Engineer: The target is the DNA repair protein Rad50 from Arcobacteraceae, possibly just one domain: MITIQMKLKDIIEKIMIPESKTFLNELDEMINNNTSTDDDLEAKKDMEYFLEELQTILKTIDNNQLNDKEAEEIYEKINFMLEMHHNEHLDNEI

The starting antibody Fv, numbered sequentially along each chain, is: VH: EVQLVESGGGLVKPGGSLKLSCAASGFTFSDWPMSWVRQTPEKRLELVAHILAVLGAKYYPDTVKGRFTISRDNAKNTLYLQMSSLKSEDTAMYYCTRDSLEPDGLEYWGQGTTLTVSS VL: DIVMTQSHKFMSTSVGDRVSITCKASQDIGSDLAWYQQRPGQSPKLLIYSASSRYTGVPDRFTGSGSGTDFTFTISSVQAEDLAVYYCQQSYDVIGTFGGGTKLEIK

Computed backbone of the complex, before any changes:
């Protein structure tokens, strides 16, 4: 009953977009406080583009432009990205 | 400077297959959506494949869906178009393009590579 | 599919004239429209995006206008180097479709 498109939409809406927006807010605070680096400004631009990509995928799910195989490939890539984020957190604790 | 260089075009019989390549340089390839656009002998333009940058979602018009596959190798800075079940109407110049978010359009184009599908 | 229609395949003009090229979308696309120039023997080049925004380095004589379904590309004072085919493309859908092109001929 739950399709891969529904799982993909859910992880994008509930995890990827909120986390990306939180990161953008942190970067905006650093810019407003004059504590940002050139790397922080580039990261802001990269994250803005990633948010646009996420919105595009949501639109194409709603328009039935993404089949099961294609949606599974994207879903697996998102899970890989989340696993990499977890590993970076572990490195920082050491 | 941004450069896109297509290769792999040629003469193919109907029903045949061919793979195009596009070598990219002068930008961080993995950051950008990419497209293939073809121009027919009648000078009509058609976007035939689009791939997103980070998550790699792929999109095709109905004219080529199921026959064409776009892919990218970020380690080699290379975009590909695998074409199969080729028809005479696939005869065209094929351009590699970088799809930009700002400006919202096909900002950079290669010189193109020619595919001819003929008996 | 969103069909983009350029009603004139050819237009003839003189240096210094004002010329306008039209593009009509089969549905409301907001301002998600780009214009490209293709000179003989060259690849297309982006001129206008988002209906009215000029791409970097594009001369002021090139303008775009419109929204919804009806779009216009204008050259305010045609130059000899403006001999080209001009295409519109919608960017509303992930697969952006093109108009059929309008060839500008200069006397």
């Amino acid at each position: 009953m739950i399709t891969i498109q529904m799982k993909l939409k859910d992880i994008i809406e509930k995890i990827m977009i909120p986390e990306s927006k939180t990161f953008l807010n942190e970067l905006d605070e650093m810019i407003n406080n004059n504590t940002s680096t050139d790397d922080d400004l580039e990261a802001k631009k990269d994250m803005e583009y990633f948010l646009e990509e996420l919105q595009t995928i949501l639109k194409t799910i709603d328009n039935n432009q993404l089949n099961d195989k294609e949606a599974e490939e994207i879903y697996e890539k998102i899970n890989f990205m989340l696993e990499m984020h977890h590993n970076e957190h572990l490195d920082n604790e050491i | 400077e941004v450069q896109l260089v297509e290769s792999g075009g040629g003469l193919v019989k109907p029903g045949g297959s061919l793979k195009l390549s596009c070598a990219a340089s002068g930008f961080t390839f993995s950051d950008w959506p990419m497209s293939w656009v073809r121009q027919t002998p009648e000078k009509r333009l058609e976007l035939v494949a689009h791939i997103l940058a980070v998550l790699g979602a792929k999109y095709y018009p109905d004219t080529v869906k199921g026959r064409f596959t776009i892919s990218r190798d970020n380690a080699k800075n290379t975009l590909y178009l695998q074409m199969s079940s080729l028809k005479s109407e696939d005869t065209a110049m094929y351009y590699c393009t970088r799809d930009s978010l700002e400006p919202d359009g096909l900002e950079y184009w290669g010189q193109g590579t020619t595919l001819t599908v003929s008996s | 599919d969103i069909v983009m229609t350029q009603s004139h395949k050819f237009m003839s003009t003189s240096v210094g004239d004002r010329v306008s090229i039209t593009c009509k979308a089969s549905q409301d696309i907001g301002s998600d429209l780009a214009w490209y120039q293709q000179r003989p023997g060259q690849s297309p080049k982006l001129l206008i995006y988002s209906a009215s925004s000029r791409y970097t380095g594009v001369p002021d004589r090139f303008t775009g206008s419109g929204s919804g379904t009806d779009f216009t590309f204008t050259i305010s004072s045609v130059q000899a180097e403006d001999l080209a085919v001009y295409y519109c493309q919608q960017s509303y859908d992930v697969i952006g479709t093109f108009g059929g092109g309008t060839k500008l001929e200069i006397k």

How does it sit?

Analyst: Against a mostly helical surface. In CDR-H2, heavy Leu52, Val54, Leu55 and Ala57 cover a patch including target Phe50, Ile57, Ile74 and Ile78, while the loop's backbone hydrogen-bonds to target Glu53. Heavy Trp32 and Leu101 meet target Tyr49, and CDR-L3 lies along target Thr56, Lys59, Thr60 and Gln65. All structures and binding effects here are computed, not measured, and may be mistaken.

Engineer: What does the first trial, heavy tyrosine 59 to tryptophan, do?

Analyst: Tyr59 hydrogen-bonds to target Thr60 and rests against it and Leu66. Predicted binding is much weaker. Tryptophan touches both but loses the hydrogen bond, and heavy Leu52 and Leu101 lose contacts too. The site probably suits tyrosine's hydroxyl and smaller ring.

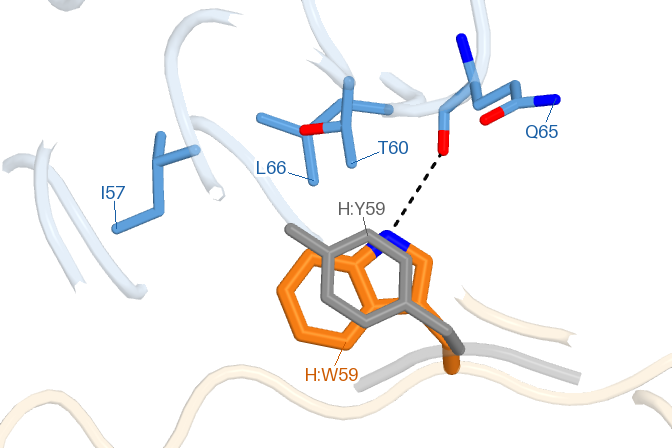
Heavy tyrosine 59 to tryptophan near target Thr60 and Leu66, with the old side chain gray, the new orange and the target blue. In every panel, a dashed line is a polar contact in that particular model; the text follows the consensus of the predictions, so the two can differ.

Engineer: And heavy tryptophan 32 to tyrosine with heavy leucine 55 to tyrosine?

Analyst: Trp32 touches target Tyr49, and Leu55 sits among target Phe50, Ile57, Ile74 and Ile78. The pair weakens predicted binding. Tyr32 keeps its contact, while Tyr55 reaches target Leu54 and Met81 but leaves Ile74. Leucine may fit better, though either mutation could be responsible.

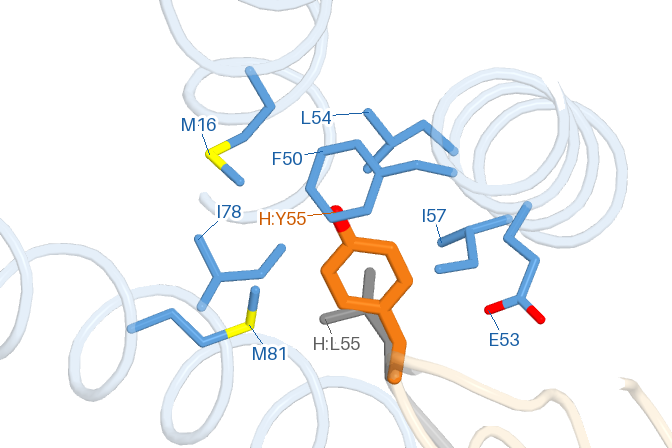
Heavy leucine 55 to tyrosine among target Phe50, Leu54, Ile57, Ile78 and Met81.

Engineer: What about heavy valine 54 to alanine with light tyrosine 92 to asparagine?

Analyst: Val54 touches target Phe50 and Glu53, and Tyr92 hydrogen-bonds to target Lys59. Predicted binding is about the same. Ala54 still reaches Phe50, and both positions keep their backbone hydrogen bonds, which may explain the tolerance.

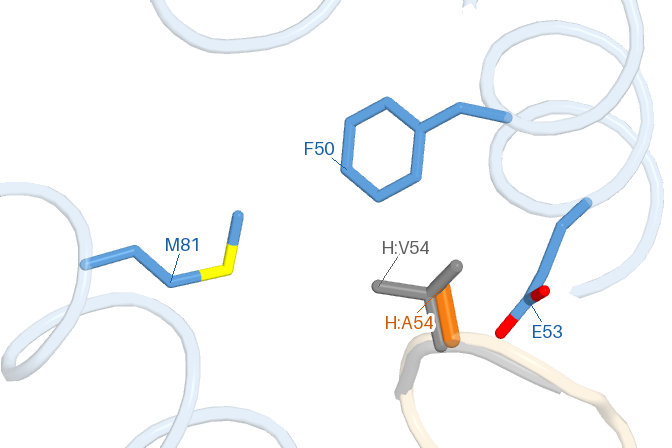
Heavy valine 54 to alanine beside target Phe50, Glu53 and Met81.

Engineer: Heavy alanine 57 to leucine, together with light tyrosine 92 to histidine?

Analyst: Ala57 touches target Ile74, and Tyr92 has that Lys59 bond. Predicted binding comes out weaker. His92 keeps the bond and Leu57 adds target Leu66 and Glu70, but heavy Leu55 loses target Ile74 and Ile78. The extra bulk may lift the loop.

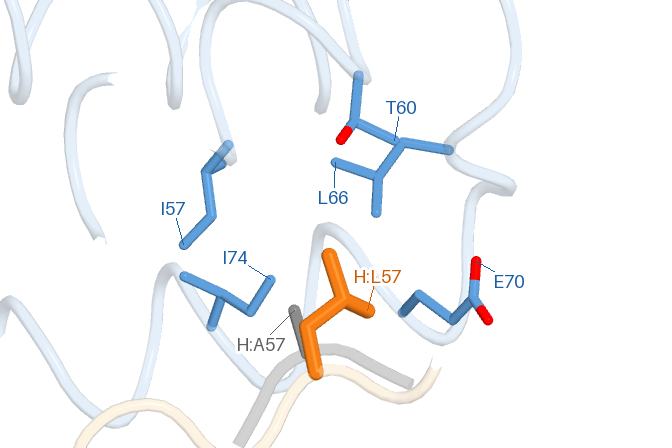
Heavy alanine 57 to leucine near target Leu66, Glu70 and Ile74.

Engineer: How do heavy tyrosine 59 to aspartate and light valine 94 to arginine fare?

Analyst: Both original residues lean on target Thr60, with Val94 also touching Thr56. Predicted binding is far weaker, and the antibody cannot be placed reliably. Putting charges into this closely fitted spot is plausibly costly.

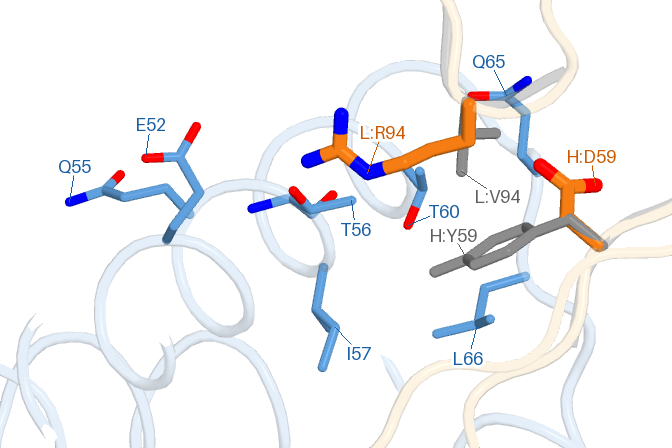
Light valine 94 to arginine and heavy tyrosine 59 to aspartate, overlaid on the earlier pose near target Thr56, Thr60 and Leu66.

Engineer: Suppose heavy alanine 57 to leucine comes with light valine 94 to leucine.

Analyst: Ala57 meets target Ile74, and Val94 meets target Thr56 and Thr60. Predicted binding weakens sharply, leaving the pose uncertain. Both side chains grow, so crowding is possible, but their effects cannot be separated.

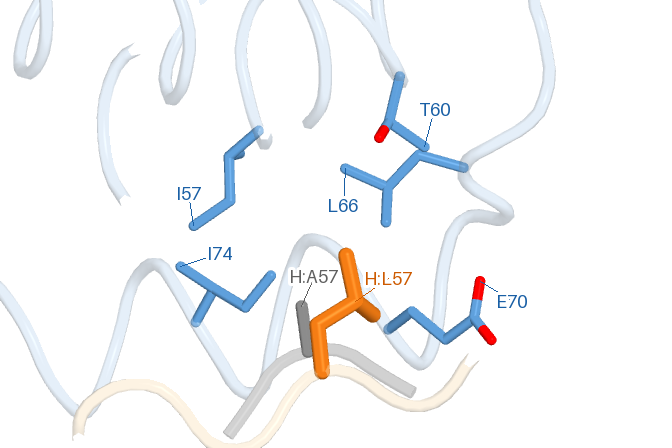
Heavy alanine 57 to leucine beside target Ile57, Leu66 and Ile74.

Engineer: What of heavy leucine 52 to asparagine with light aspartate 93 to glutamate?

Analyst: Leu52 lies against target Glu53, Thr56 and Ile57, and Asp93 hydrogen-bonds to target Gln65. Predicted binding is much weaker, with no dependable pose. A polar amide may substitute poorly for leucine, though the longer acid could also matter.

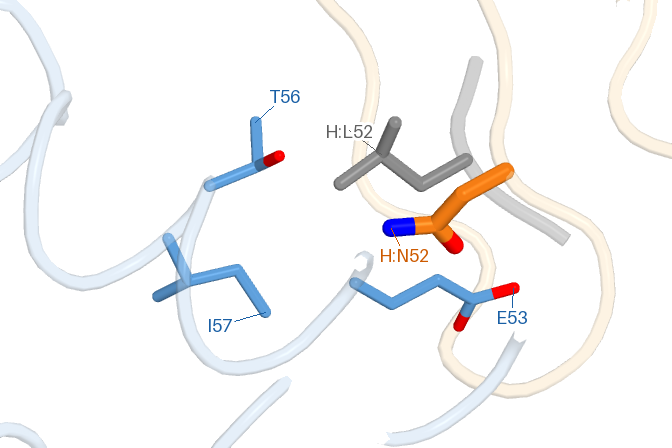
Heavy leucine 52 to asparagine near target Glu53, Thr56 and Ile57.

Engineer: And heavy leucine 101 to proline?

Analyst: This CDR-H3 leucine touches target Tyr49 and Glu52. Predicted binding is stronger, so the variant becomes the baseline. Proline retains only Tyr49, and the contacts do not explain the gain.

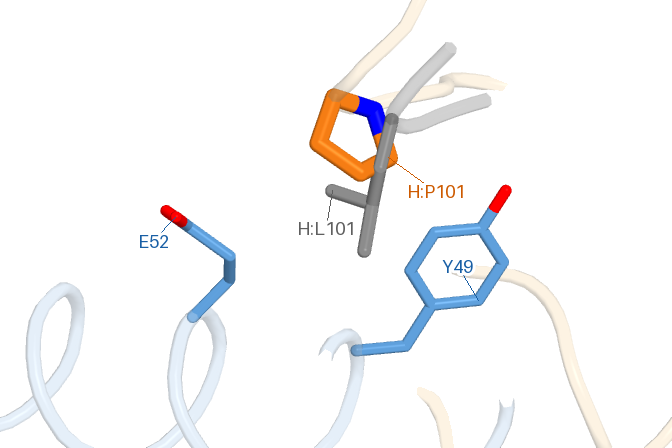
Heavy leucine 101 to proline beside target Tyr49 and Glu52.

Engineer: What happens with heavy proline 103 to leucine and heavy aspartate 104 to glycine?

Analyst: Neither residue touches the target consistently. The result is weaker predicted binding. The replacements make no lasting contact either, but heavy Pro101 loses target Tyr49, suggesting a change in loop shape.

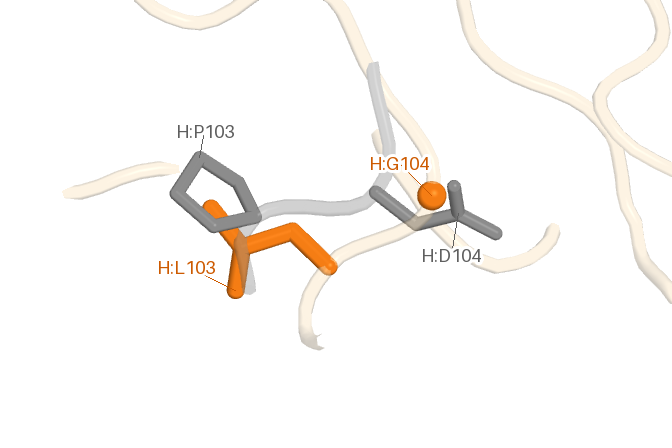
Heavy proline 103 to leucine and aspartate 104 to glycine, with no target residue near enough to draw.

Engineer: Heavy glycine 56 to glutamate, plus heavy proline 103 to valine?

Analyst: Gly56 only grazes target Glu53, and Pro103 stays clear. Together they strengthen predicted binding, and both enter the baseline. Glu56 forms a salt bridge with target Lys77. Val103 remains off the target, but neighboring heavy Glu102 now hydrogen-bonds to target Tyr49. Either mutation could contribute.

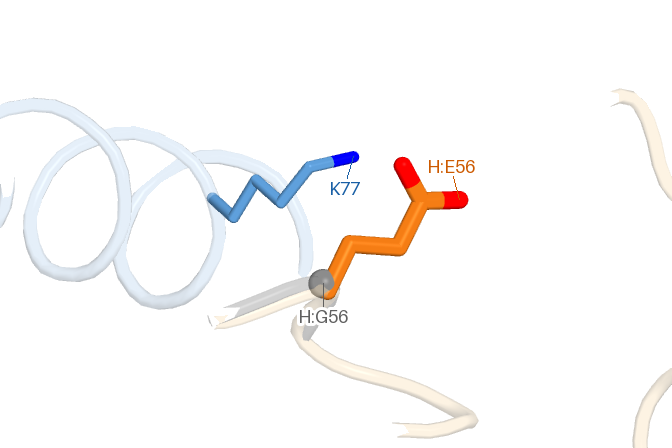
Heavy glycine 56 to glutamate beside target Lys77.

Engineer: How about heavy aspartate 31 to lysine and heavy glutamate 102 to aspartate?

Analyst: Asp31, in CDR-H1, sits near the like charges of target Glu42 and Asp46, while Glu102 holds target Tyr49. Predicted binding is stronger, making this the baseline. Lys31 forms salt bridges with both acids, and Asp102 keeps Tyr49 while pairing with target Lys45. Better charge matching probably helps, though the credit cannot be divided.

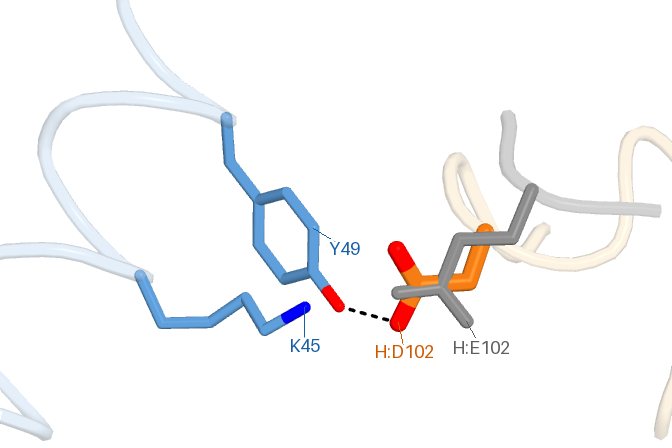
Heavy glutamate 102 to aspartate near target Lys45 and Tyr49.

Engineer: Then heavy lysine 31 to phenylalanine with light aspartate 93 to serine?

Analyst: Lys31 has those salt bridges, and Asp93 bonds to target Gln65. Predicted binding becomes far weaker. Phe31 merely touches target Asp46, Ser93 falls out of contact, and a bridge from heavy framework Lys65 to target Glu70 disappears. The lost polar pairings likely account for it.

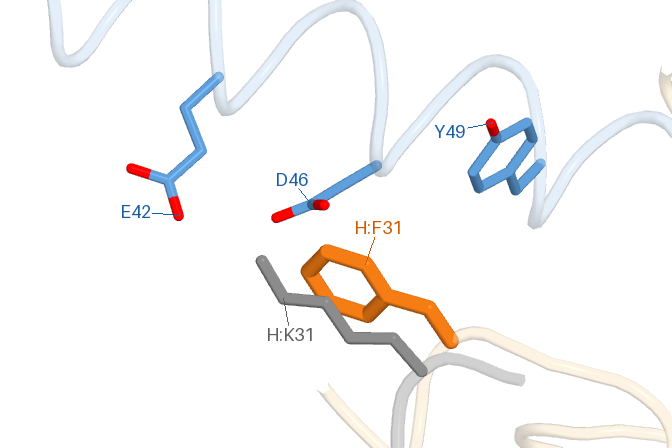
Heavy lysine 31 to phenylalanine near target Glu42, Asp46 and Tyr49.

Engineer: What about heavy proline 101 to histidine and heavy glycine 105 to alanine?

Analyst: Pro101 rests against target Tyr49, and Gly105 has no regular partner. Predicted binding hardly changes, so the baseline stays. His101 still meets Tyr49, although heavy Asp102 loses its packing there. Proline itself seems unnecessary.

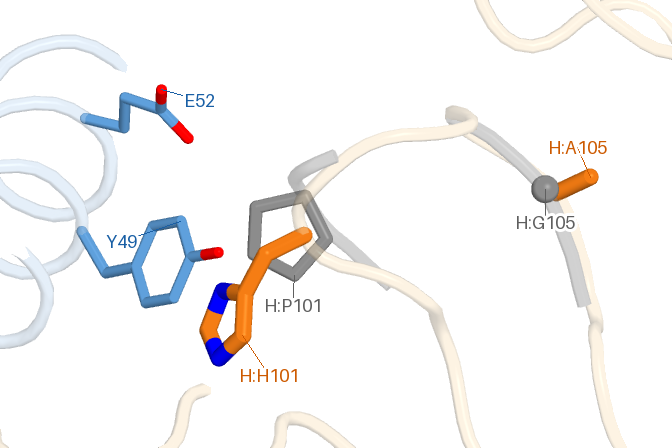
Heavy proline 101 to histidine and glycine 105 to alanine near target Tyr49 and Glu52.

Engineer: And heavy leucine 52 to asparagine alone?

Analyst: Leu52 still covers target Glu53, Thr56 and Ile57. This single mutation makes predicted binding much weaker. Asparagine retains only Glu53, and the hydrogen bonds from heavy Tyr59 and light Asp93 vanish. Leucine's nonpolar bulk apparently seats the surrounding interface.

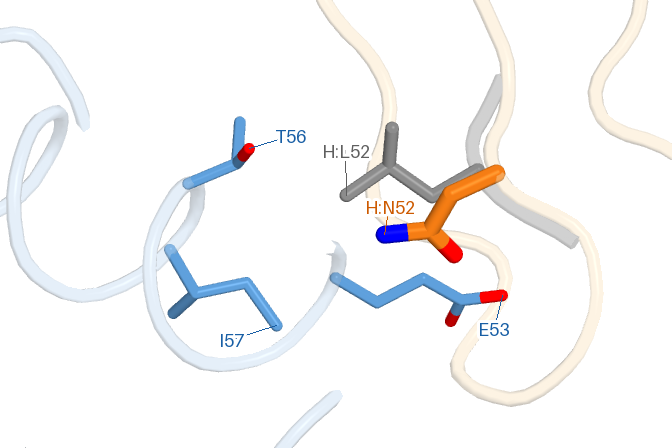
Heavy leucine 52 to asparagine against target Glu53, Thr56 and Ile57.

Engineer: Heavy lysine 58 to leucine with light tyrosine 92 to leucine?

Analyst: Lys58 skims target Leu66, Glu70 and Glu73, and Tyr92 bonds to target Lys59. Predicted binding is far weaker. Leu92 keeps that backbone bond, but light Asp93 loses target Gln65. Removing a positive charge near the glutamates may hurt, as may disturbing CDR-L3.

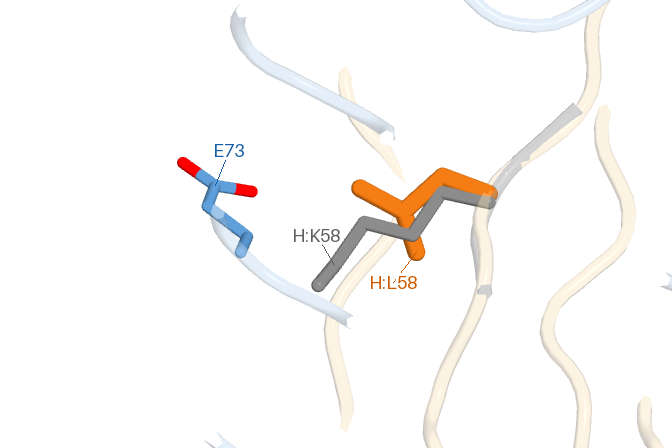
Heavy lysine 58 to leucine near target Glu73.

Engineer: What do heavy leucine 55 to methionine and light aspartate 93 to tyrosine do?

Analyst: Leu55 fills its hydrophobic patch, now also touching target Lys77, and Asp93 holds target Gln65. They leave predicted binding much weaker. Met55 trades target Ile74 and Lys77 for Met81, while Tyr93 swaps the hydrogen bond for contact with target Asn63. Either loss could matter.

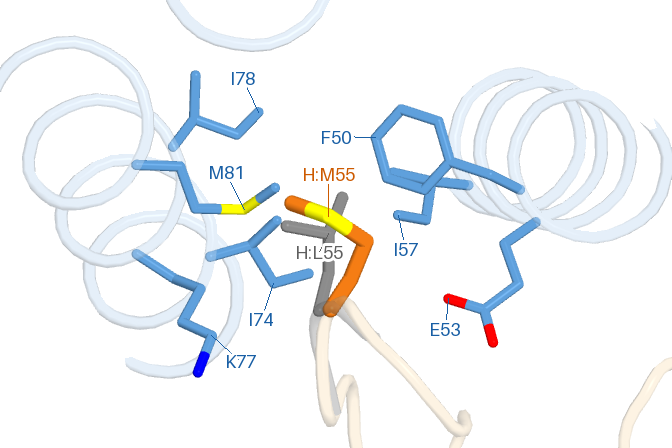
Heavy leucine 55 to methionine among target Phe50, Ile57, Ile74, Ile78 and Met81.

Engineer: And heavy lysine 58 to arginine?

Analyst: Lys58 only brushes target Leu66, Glu70 and Glu73. Predicted binding is essentially unchanged, and lysine stays. Arginine brushes the same residues, consistent with charge mattering more than shape here.

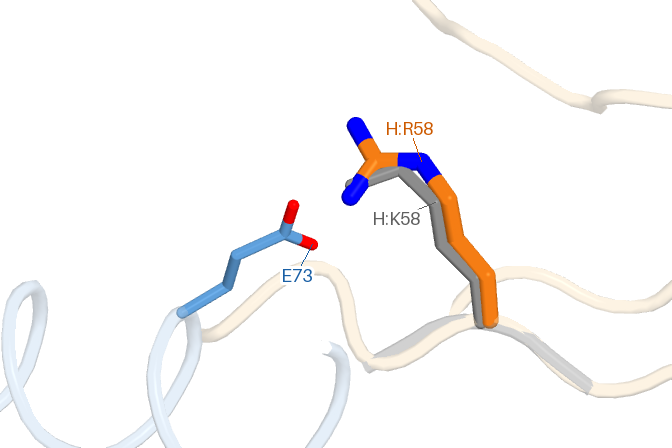
Heavy lysine 58 to arginine near target Glu73.

Engineer: Which design comes out best overall?

Analyst: The one carrying heavy Lys31, Glu56, Pro101, Asp102 and Val103, with a confidently modelled interface and far stronger predicted binding than the start: VH: EVQLVESGGGLVKPGGSLKLSCAASGFTFSKWPMSWVRQTPEKRLELVAHILAVLEAKYYPDTVKGRFTISRDNAKNTLYLQMSSLKSEDTAMYYCTRDSPDVDGLEYWGQGTTLTVSS VL: DIVMTQSHKFMSTSVGDRVSITCKASQDIGSDLAWYQQRPGQSPKLLIYSASSRYTGVPDRFTGSGSGTDFTFTISSVQAEDLAVYYCQQSYDVIGTFGGGTKLEIK

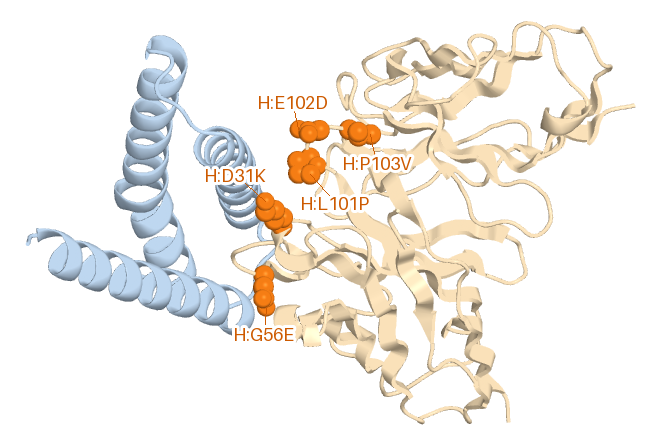
The final complex, with the target pale blue, the binder pale orange and side chains that differ from the start as orange spheres.

Engineer: So what does this target want from a binder?

Analyst: The predictions favor a close-fitting nonpolar center: leucines at heavy 52 and 55, small residues at heavy 57 and light 94, and CDR-H2 backbone bonds to target Glu53. They favor heavy Tyr59 bonding to target Thr60, light Asp93 to target Gln65, and heavy Trp32 with proline or histidine at heavy 101 against target Tyr49.

Around that center, they favor complementary charges: heavy Lys31 for target Glu42 and Asp46, heavy Glu56 for target Lys77, heavy Asp102 for target Lys45, and probably a basic residue at heavy 58. They disfavor asparagine at heavy 52, tryptophan at heavy 59 and, less certainly because those mutations come in pairs, extra bulk or charge in the center.